# Nanobody variants against a TusA-related sulfurtransferase

The target was a TusA-related sulfurtransferase from Eubacteriales.

Target sequence: MKKHVDARGLSCPEPVLLTRQVLQDQVIQEITVLVDNKVAVENITRIAENSNCQVKVTKQDSDFMLTLIKIK

Starting nanobody, numbered sequentially: QVQLVESGGGLVQAGGSLRLSCAASGFTFPSERMAWYRQAPGKQRELVAAIYSRFIGWYADFVKGRFTISRGNAKNTVYLQMNSLSVEDTAVYYCATSTSVGLLLRKAYWGQGTQVTVSS

Co-folded model of the target and the binder:
């Protein structure tokens, strides 16, 4: 299943904490996270790589969308 | 519509204590997170403490064990117990919550804030 997380307006480290919370749900295989700053992009990317996830970053105006896909 | 109402702010002397309350309405309980932020004049809003549905809680380093976030017996209420306050804690404190609609965790809702002023 996919889950979408809108973490805009949240300060470090909340975007990362929300992403980690969703990653703990075993039925969720894909996560999209919407953030509004590059620090959140870097920190979520680091968490995804350490959690055996593929990560793709897409810029949307001044926002960023991260797509995390769990690798078996 | 989600609404958040903060209370419990005020003027307190350094070393004193305050208990902030946040009552939320207009969403299905439980929320996936509730948090306290603060913003001092000329500074960016910063996370103070948060409580998540899958975690016990998180605290900023500057809290140093002085604050405790908790959920109330009444659903949709969150508290921030602040002890050993110092002048650096002076700020407007905001409550924030995040709720889901299906598989979408929506953008956070924010309260109006409550002023905390710590005098030396």
């Amino acid at each position: 299943m996919k889950k979408h997380v809108d973490a805009r307006g949240l300060s470090c480290p909340e975007p990362v904490l929300l992403t980690r919370q969703v990653l703990q749900d075993q039925v969720i295989q894909e996560i999209t996270v919407l953030v509004d700053n590059k620090v959140a992009v870097e920190n979520i990317t680091r968490i995804a790589e350490n959690s055996n996830c593929q990560v793709k970053v897409t810029k949307q105006d001044s926002d960023f969308m991260l797509t995390l896909i769990k690798i078996k | 519509q989600v609404q958040l109402v903060e209370s419990g702010g005020g003027l307190v002397q350094a070393g004193g204590s305050l208990r902030l309350s946040c009552a939320a309405s207009g969403f299905t309980f439980p929320s996936e997170r509730m948090a306290w932020y603060r913003q001092a004049p000329g500074k960016q809003r910063e996370l103070v403490a948060a409580i998540y549905s899958r975690f016990i809680g998180w605290y900023a380093d500057f809290v140093k064990g002085r604050f405790t976030i908790s959920r109330g017996n009444a659903k949709n209420t969150v508290y921030l117990q602040m002890n050993s306050l110092s002048v650096e804690d002076t700020a407007v404190y905001y409550c924030a919550t995040s709720t889901s609609v299906g598989l979408l965790l929506r953008k956070a809702y924010w309260g109006q804030g409550t002023q905390v002023t710590v005098s030396s």

All structures and binding effects described here were computed, not measured.

## Candidate 1

With the starting nanobody as our reference, we began with R to M at position 33 and L to H at position 103. In CDR1, R33 formed a salt bridge with target E14 and lay against L10 and L18. In CDR3, L103 paired its backbone with that of target H4.

Predicted affinity fell sharply, and no reliable binding arrangement emerged. The lost salt bridge was a suspect, but either replacement could have contributed.

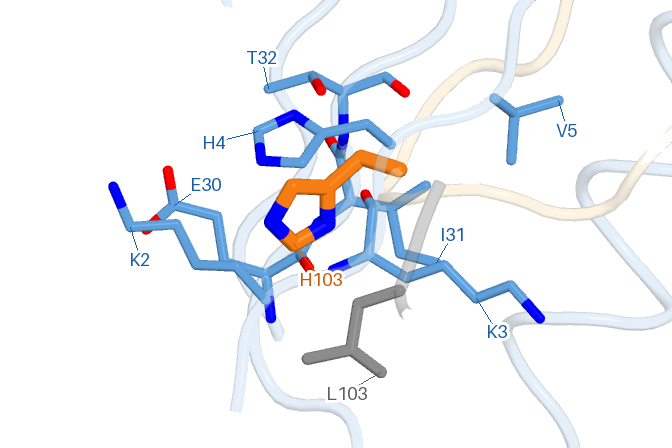
L to H at position 103, overlaid on the reference pose near target K3 and H4, with the old side chain gray, the new one orange and target residues blue. Here and below, any dashes link polar atoms that lie close in one sampled model; some don't hold up in repeat predictions, and the text doesn't count them.

## Candidate 2

Next came R to G at position 54 and F to Y at position 55, in CDR2. R54 contacted target Q21 and formed a salt bridge with D25, while F55 rested against target R20, Q21 and Q24.

Predicted affinity was essentially unchanged, so the reference stayed. G54 made no lasting contact, while Y55 touched Q21 and hydrogen-bonded to Q24. Perhaps that salt bridge mattered little, or the tyrosine compensated.

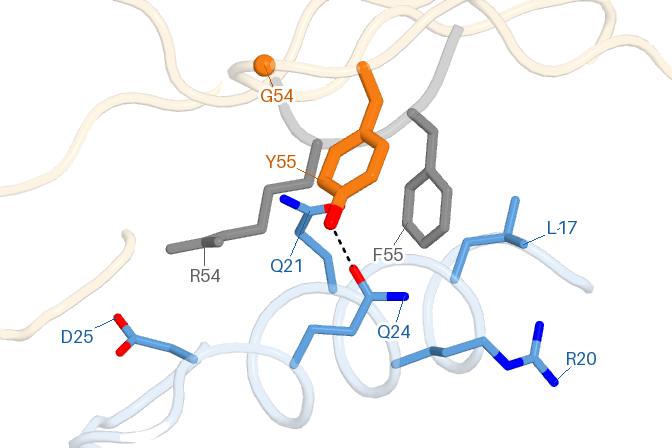
R to G at position 54 and F to Y at position 55, with target R20, Q21, Q24 and D25.

## Candidate 3

This candidate combined E to A at position 32 with L to V at position 103. E32 had a salt bridge to target K3 and a backbone hydrogen bond to Q21; L103 had its backbone link to target H4.

The pair was predicted to impair binding severely, and the nanobody could not be placed with confidence. Losing the charge pair may have hurt, although neither replacement was tested alone.

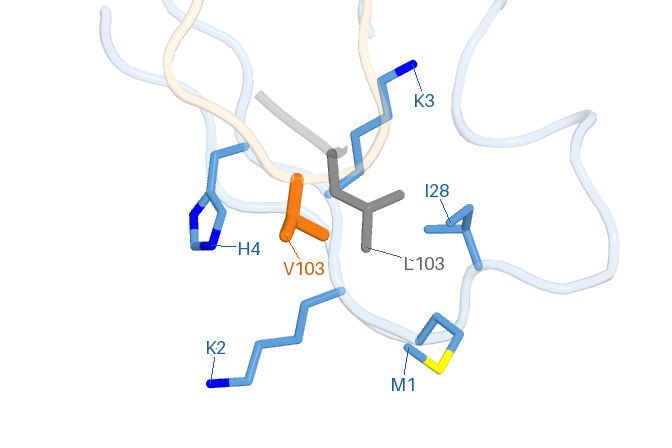
L to V at position 103, superimposed on the reference pose beside target K2, K3 and H4.

## Candidate 4

Here the replacements were G to P at position 57 and L to S at position 103. G57 had no consistent partner, and L103 held target H4 through its backbone.

Together they were predicted to improve binding, and this became the reference. S103 kept the backbone bond, P57 remained without steady contact, and binder S100 gained a hydrogen bond to target K3. Proline may have stiffened CDR2, or serine may have suited the polar surroundings better.

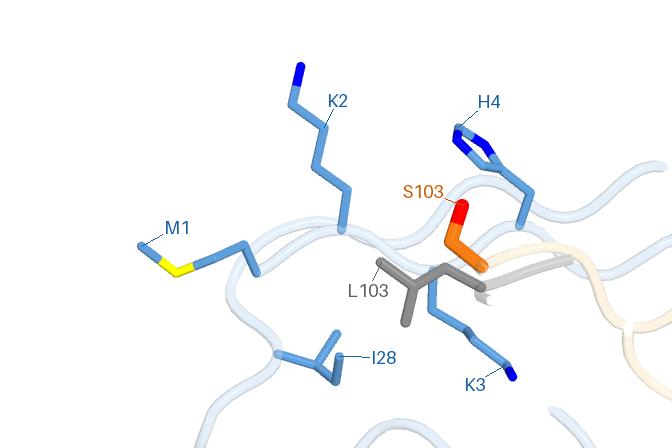
L to S at position 103, beside target K2, K3 and H4.

## Candidate 5

We then came to S to I at position 31 and L to Y at position 104. S31 made no stable target contact, while L104 leaned on target H4.

Predicted affinity rose, and both replacements were carried forward. Y104 still lay against H4, I31 found no regular partner, and binder Y52 lost contact with target L17. An aromatic ring might fit the histidine better, but an indirect effect of I31 was also possible.

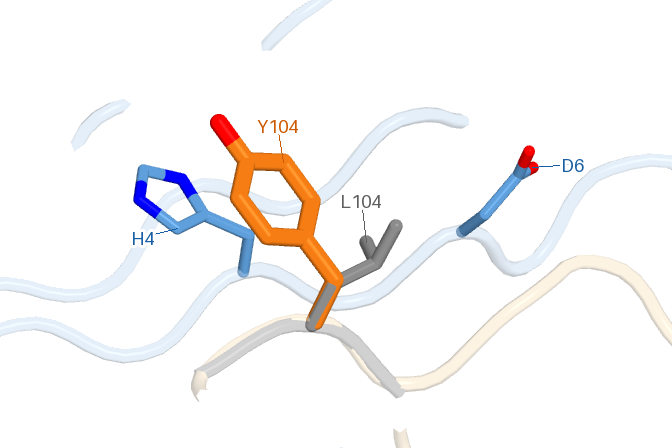
L to Y at position 104, with target H4 and D6.

## Candidate 6

A single replacement followed, Y to N at position 52. This CDR2 tyrosine hydrogen-bonded to target E14 and sat against L18 and Q21 on the helix.

The change was predicted to weaken binding greatly, leaving no dependable model of the complex. Asparagine was probably too short to reach E14 while also covering the helix surface.

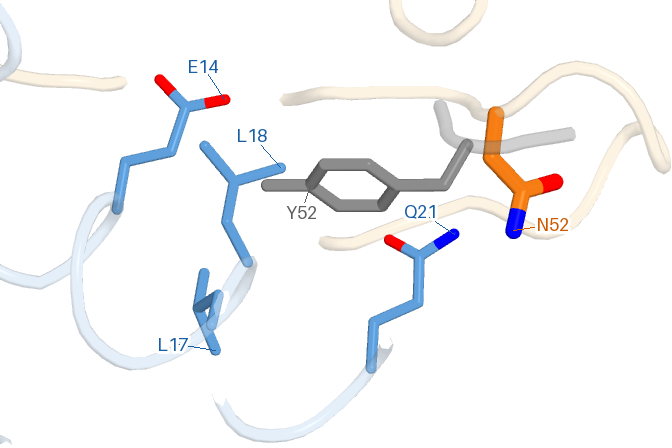
Y to N at position 52, placed on the reference pose with target E14, L17, L18 and Q21.

## Candidate 7

Now R to Y at position 33 accompanied F to H at position 55. R33 engaged target L10, E14 and L18, and F55 touched target Q21 and Q24.

Predicted affinity dropped steeply, and the binding orientation became uncertain. Tyrosine lacked a positive charge to answer E14, which offered one explanation, though this pair could not separate the two effects.

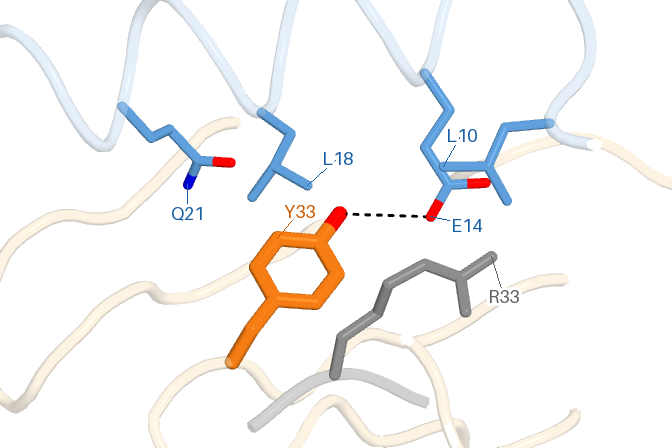
R to Y at position 33, among target L10, E14, L18 and Q21.

## Candidate 8

What about R to M at position 33 alone? The arginine still paired with target E14 and lay against L10 and L18.

Binding was predicted to weaken drastically, with no trustworthy placement. Methionine offered a long, flexible chain without the charge, suggesting that hydrophobic contact could not stand in for the salt bridge.

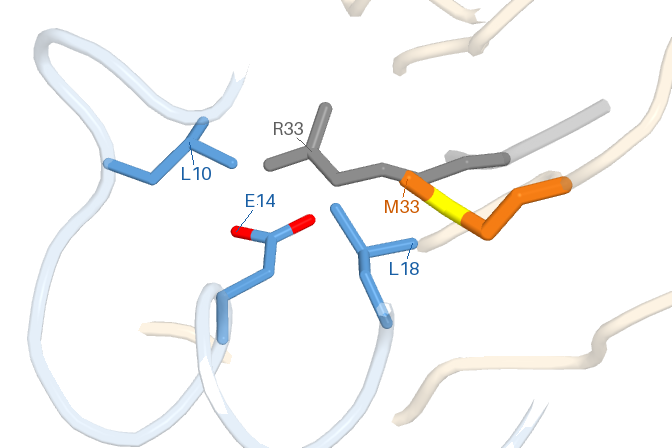
R to M at position 33, with target L10, E14 and L18.

## Candidate 9

The next pair was A to R at position 50 and S to Y at position 100. In this reference, A50 only grazed target E14, and S100 only brushed target K3.

Predicted affinity fell a long way, and the modelled complex was too uncertain to read. Arginine near E14 might look attractive, but either larger side chain could have crowded the interface.

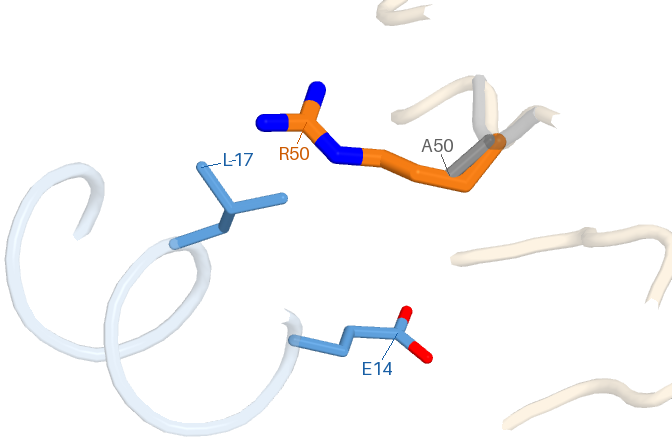
A to R at position 50, overlaid on the reference pose near target E14 and L17.

## Candidate 10

This time R to Y at position 33 came by itself, at the residue spanning target L10, E14 and L18.

It was predicted to impair binding heavily, again without a convincing arrangement. The tyrosine therefore sufficed for a large predicted loss with binder F55 intact, plausibly because E14 lost its charged partner.

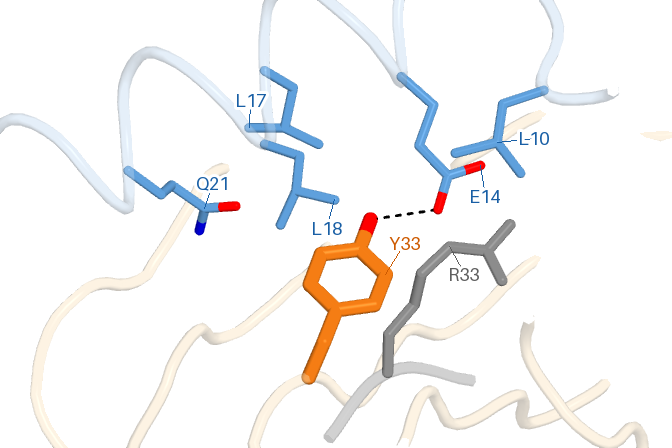
R to Y at position 33, facing target L10, E14, L17, L18 and Q21.

## Candidate 11

Back in CDR2, the replacement was I to P at position 56. The isoleucine had no persistent contact with the target.

This was predicted to strengthen binding, and the candidate became the reference. P56 made no steady contact either, so contacts did not explain the gain. Next to binder P57, another proline may have helped hold the loop in a suitable shape.

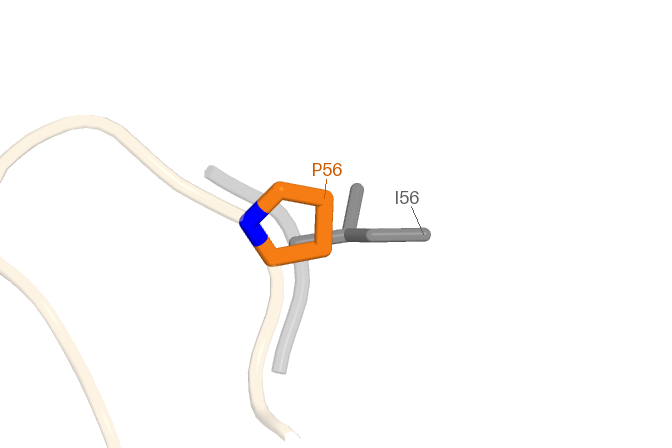
I to P at position 56, with no target residue near enough to draw.

## Candidate 12

In CDR3, Y to R at position 104 came with R to L at position 106. Y104 rested on target H4, while R106 scarcely reached target D6.

Predicted affinity fell, and the reference stood. R104 made a backbone bond with target H4, and L106 paired with the backbone of H4 and D6 while touching V5 and L18. Binder S103 and L105 lost their bonds to H4, so the loop had apparently slipped by one residue. Elsewhere, binder E32 and Y37 gained contacts, but R45 lost its bond to target S11. The shifted pairing may have fitted less well overall.

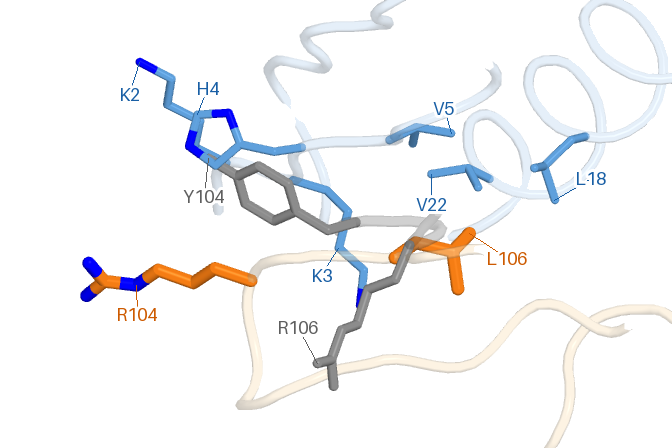
Y to R at position 104 and R to L at position 106, with the old binder overlaid on the new pose near target H4, V5 and L18.

## Candidate 13

Here R to K at position 33 joined Y to R at position 104. R33 touched target L10 and formed the salt bridge with E14; Y104 contacted target H4.

A large fall in predicted affinity followed, with no well-defined complex. Lysine kept the charge but perhaps lacked arginine's reach and hydrogen-bonding geometry. The second replacement prevented a clean attribution.

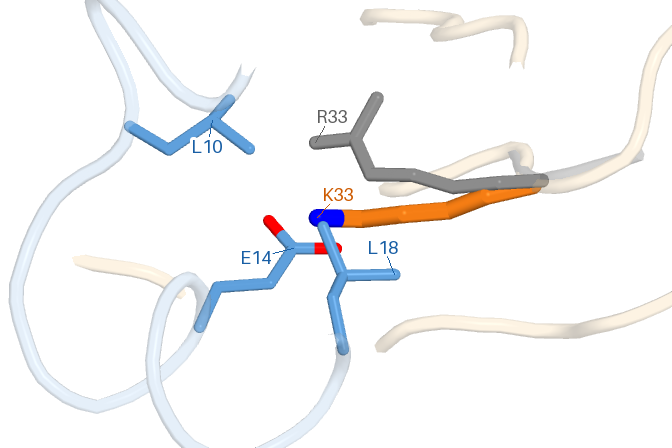
R to K at position 33, set on the reference pose with target L10, E14 and L18.

## Candidate 14

Then came R to H at position 33, replacing the side chain that met target L10 and E14.

Histidine was predicted to weaken binding substantially. It touched target L18 and made no salt bridge, while binder Y37, Y52 and S53 gained helix contacts. Those apparently could not compensate for a shorter, mostly neutral side chain.

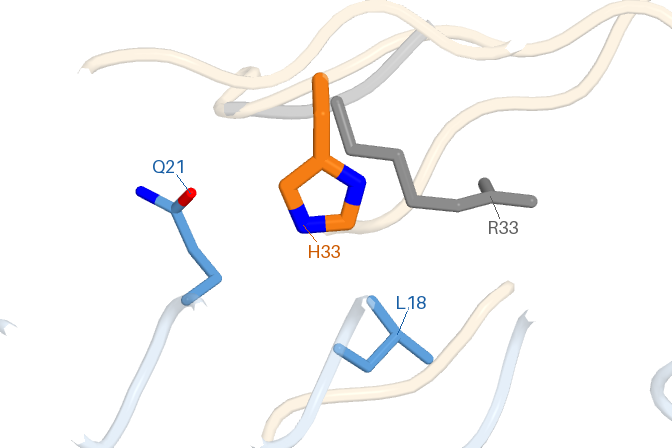
R to H at position 33, with the old binder superimposed on the new pose beside target L18 and Q21.

## Candidate 15

This candidate carried A to V at position 35 and R to Y at position 106. The old residues made only marginal contact with target E14 and D6, respectively.

Predicted affinity fell markedly. V35 still only skimmed E14, and Y106 settled against target L18. Binder Y37 and Y52 added helix contacts, while K107 lost contact with the similarly charged target R8. These changes did not readily explain the loss.

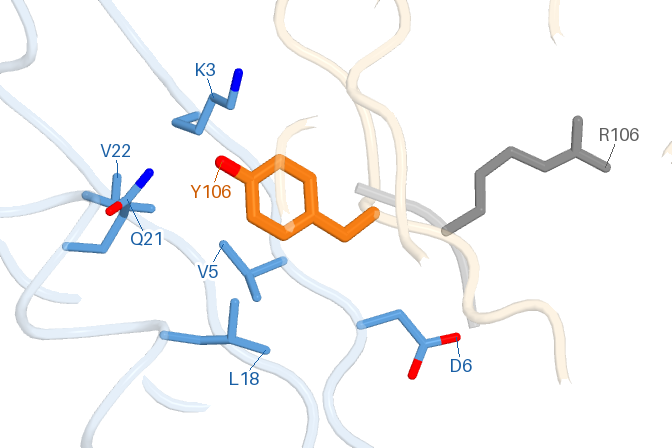
R to Y at position 106, near target V5, D6, L18 and Q21.

## Candidate 16

The replacement here was W to Y at position 58, where the CDR2 tryptophan covered target P13 and L17.

Predicted affinity held about level, and the reference was retained. Tyrosine touched the same residues, suggesting that either aromatic ring could cover this nonpolar patch.

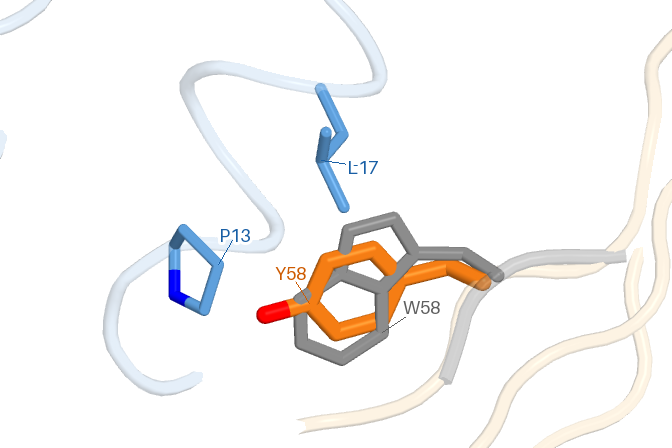
W to Y at position 58, against target P13 and L17.

## What the predictions favored

The best design was candidate 11, carrying I31, P56, P57, S103 and Y104. Its predicted binding was far better than the start's, and its interface was modelled with confidence.

Final sequence: QVQLVESGGGLVQAGGSLRLSCAASGFTFPIERMAWYRQAPGKQRELVAAIYSRFPPWYADFVKGRFTISRGNAKNTVYLQMNSLSVEDTAVYYCATSTSVGSYLRKAYWGQGTQVTVSS

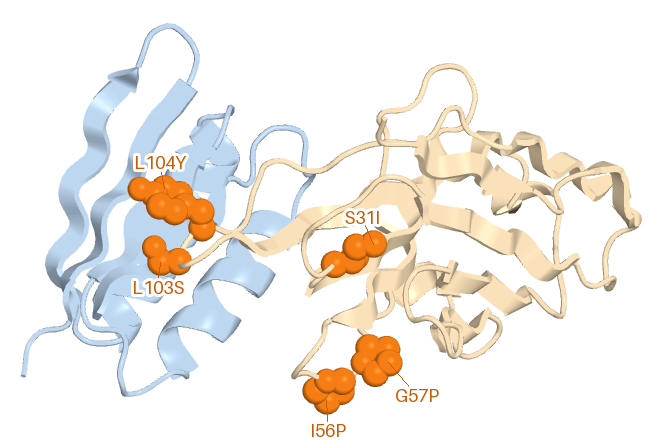
The whole final complex, with the target pale blue, the binder pale orange and side chains differing from the start as orange spheres.

The predictions favored a binder organized around target E14, with arginine at position 33 supplying a salt bridge and tyrosine at position 52 supplying a hydrogen bond and helix coverage. Framework residues Y37, R45, L47 and W110, never varied, added contacts around target L10, S11 and E14. An aromatic ring at binder position 58 suited target P13 and L17.

Along the target's strand, the favored CDR3 paired its backbone through S103 and L105, with Y104 against target H4 and the hydrophobic L105 against V5 and L18. Proline was favored at binder position 56, while the other retained replacements were supported only in pairs.

The predictions argued against removing the charge at position 33 or exchanging Y52 for a short polar residue. With less certainty about cause, they also disfavored shifting the CDR3 pairing and enlarging binder A35 or A50 beside target E14.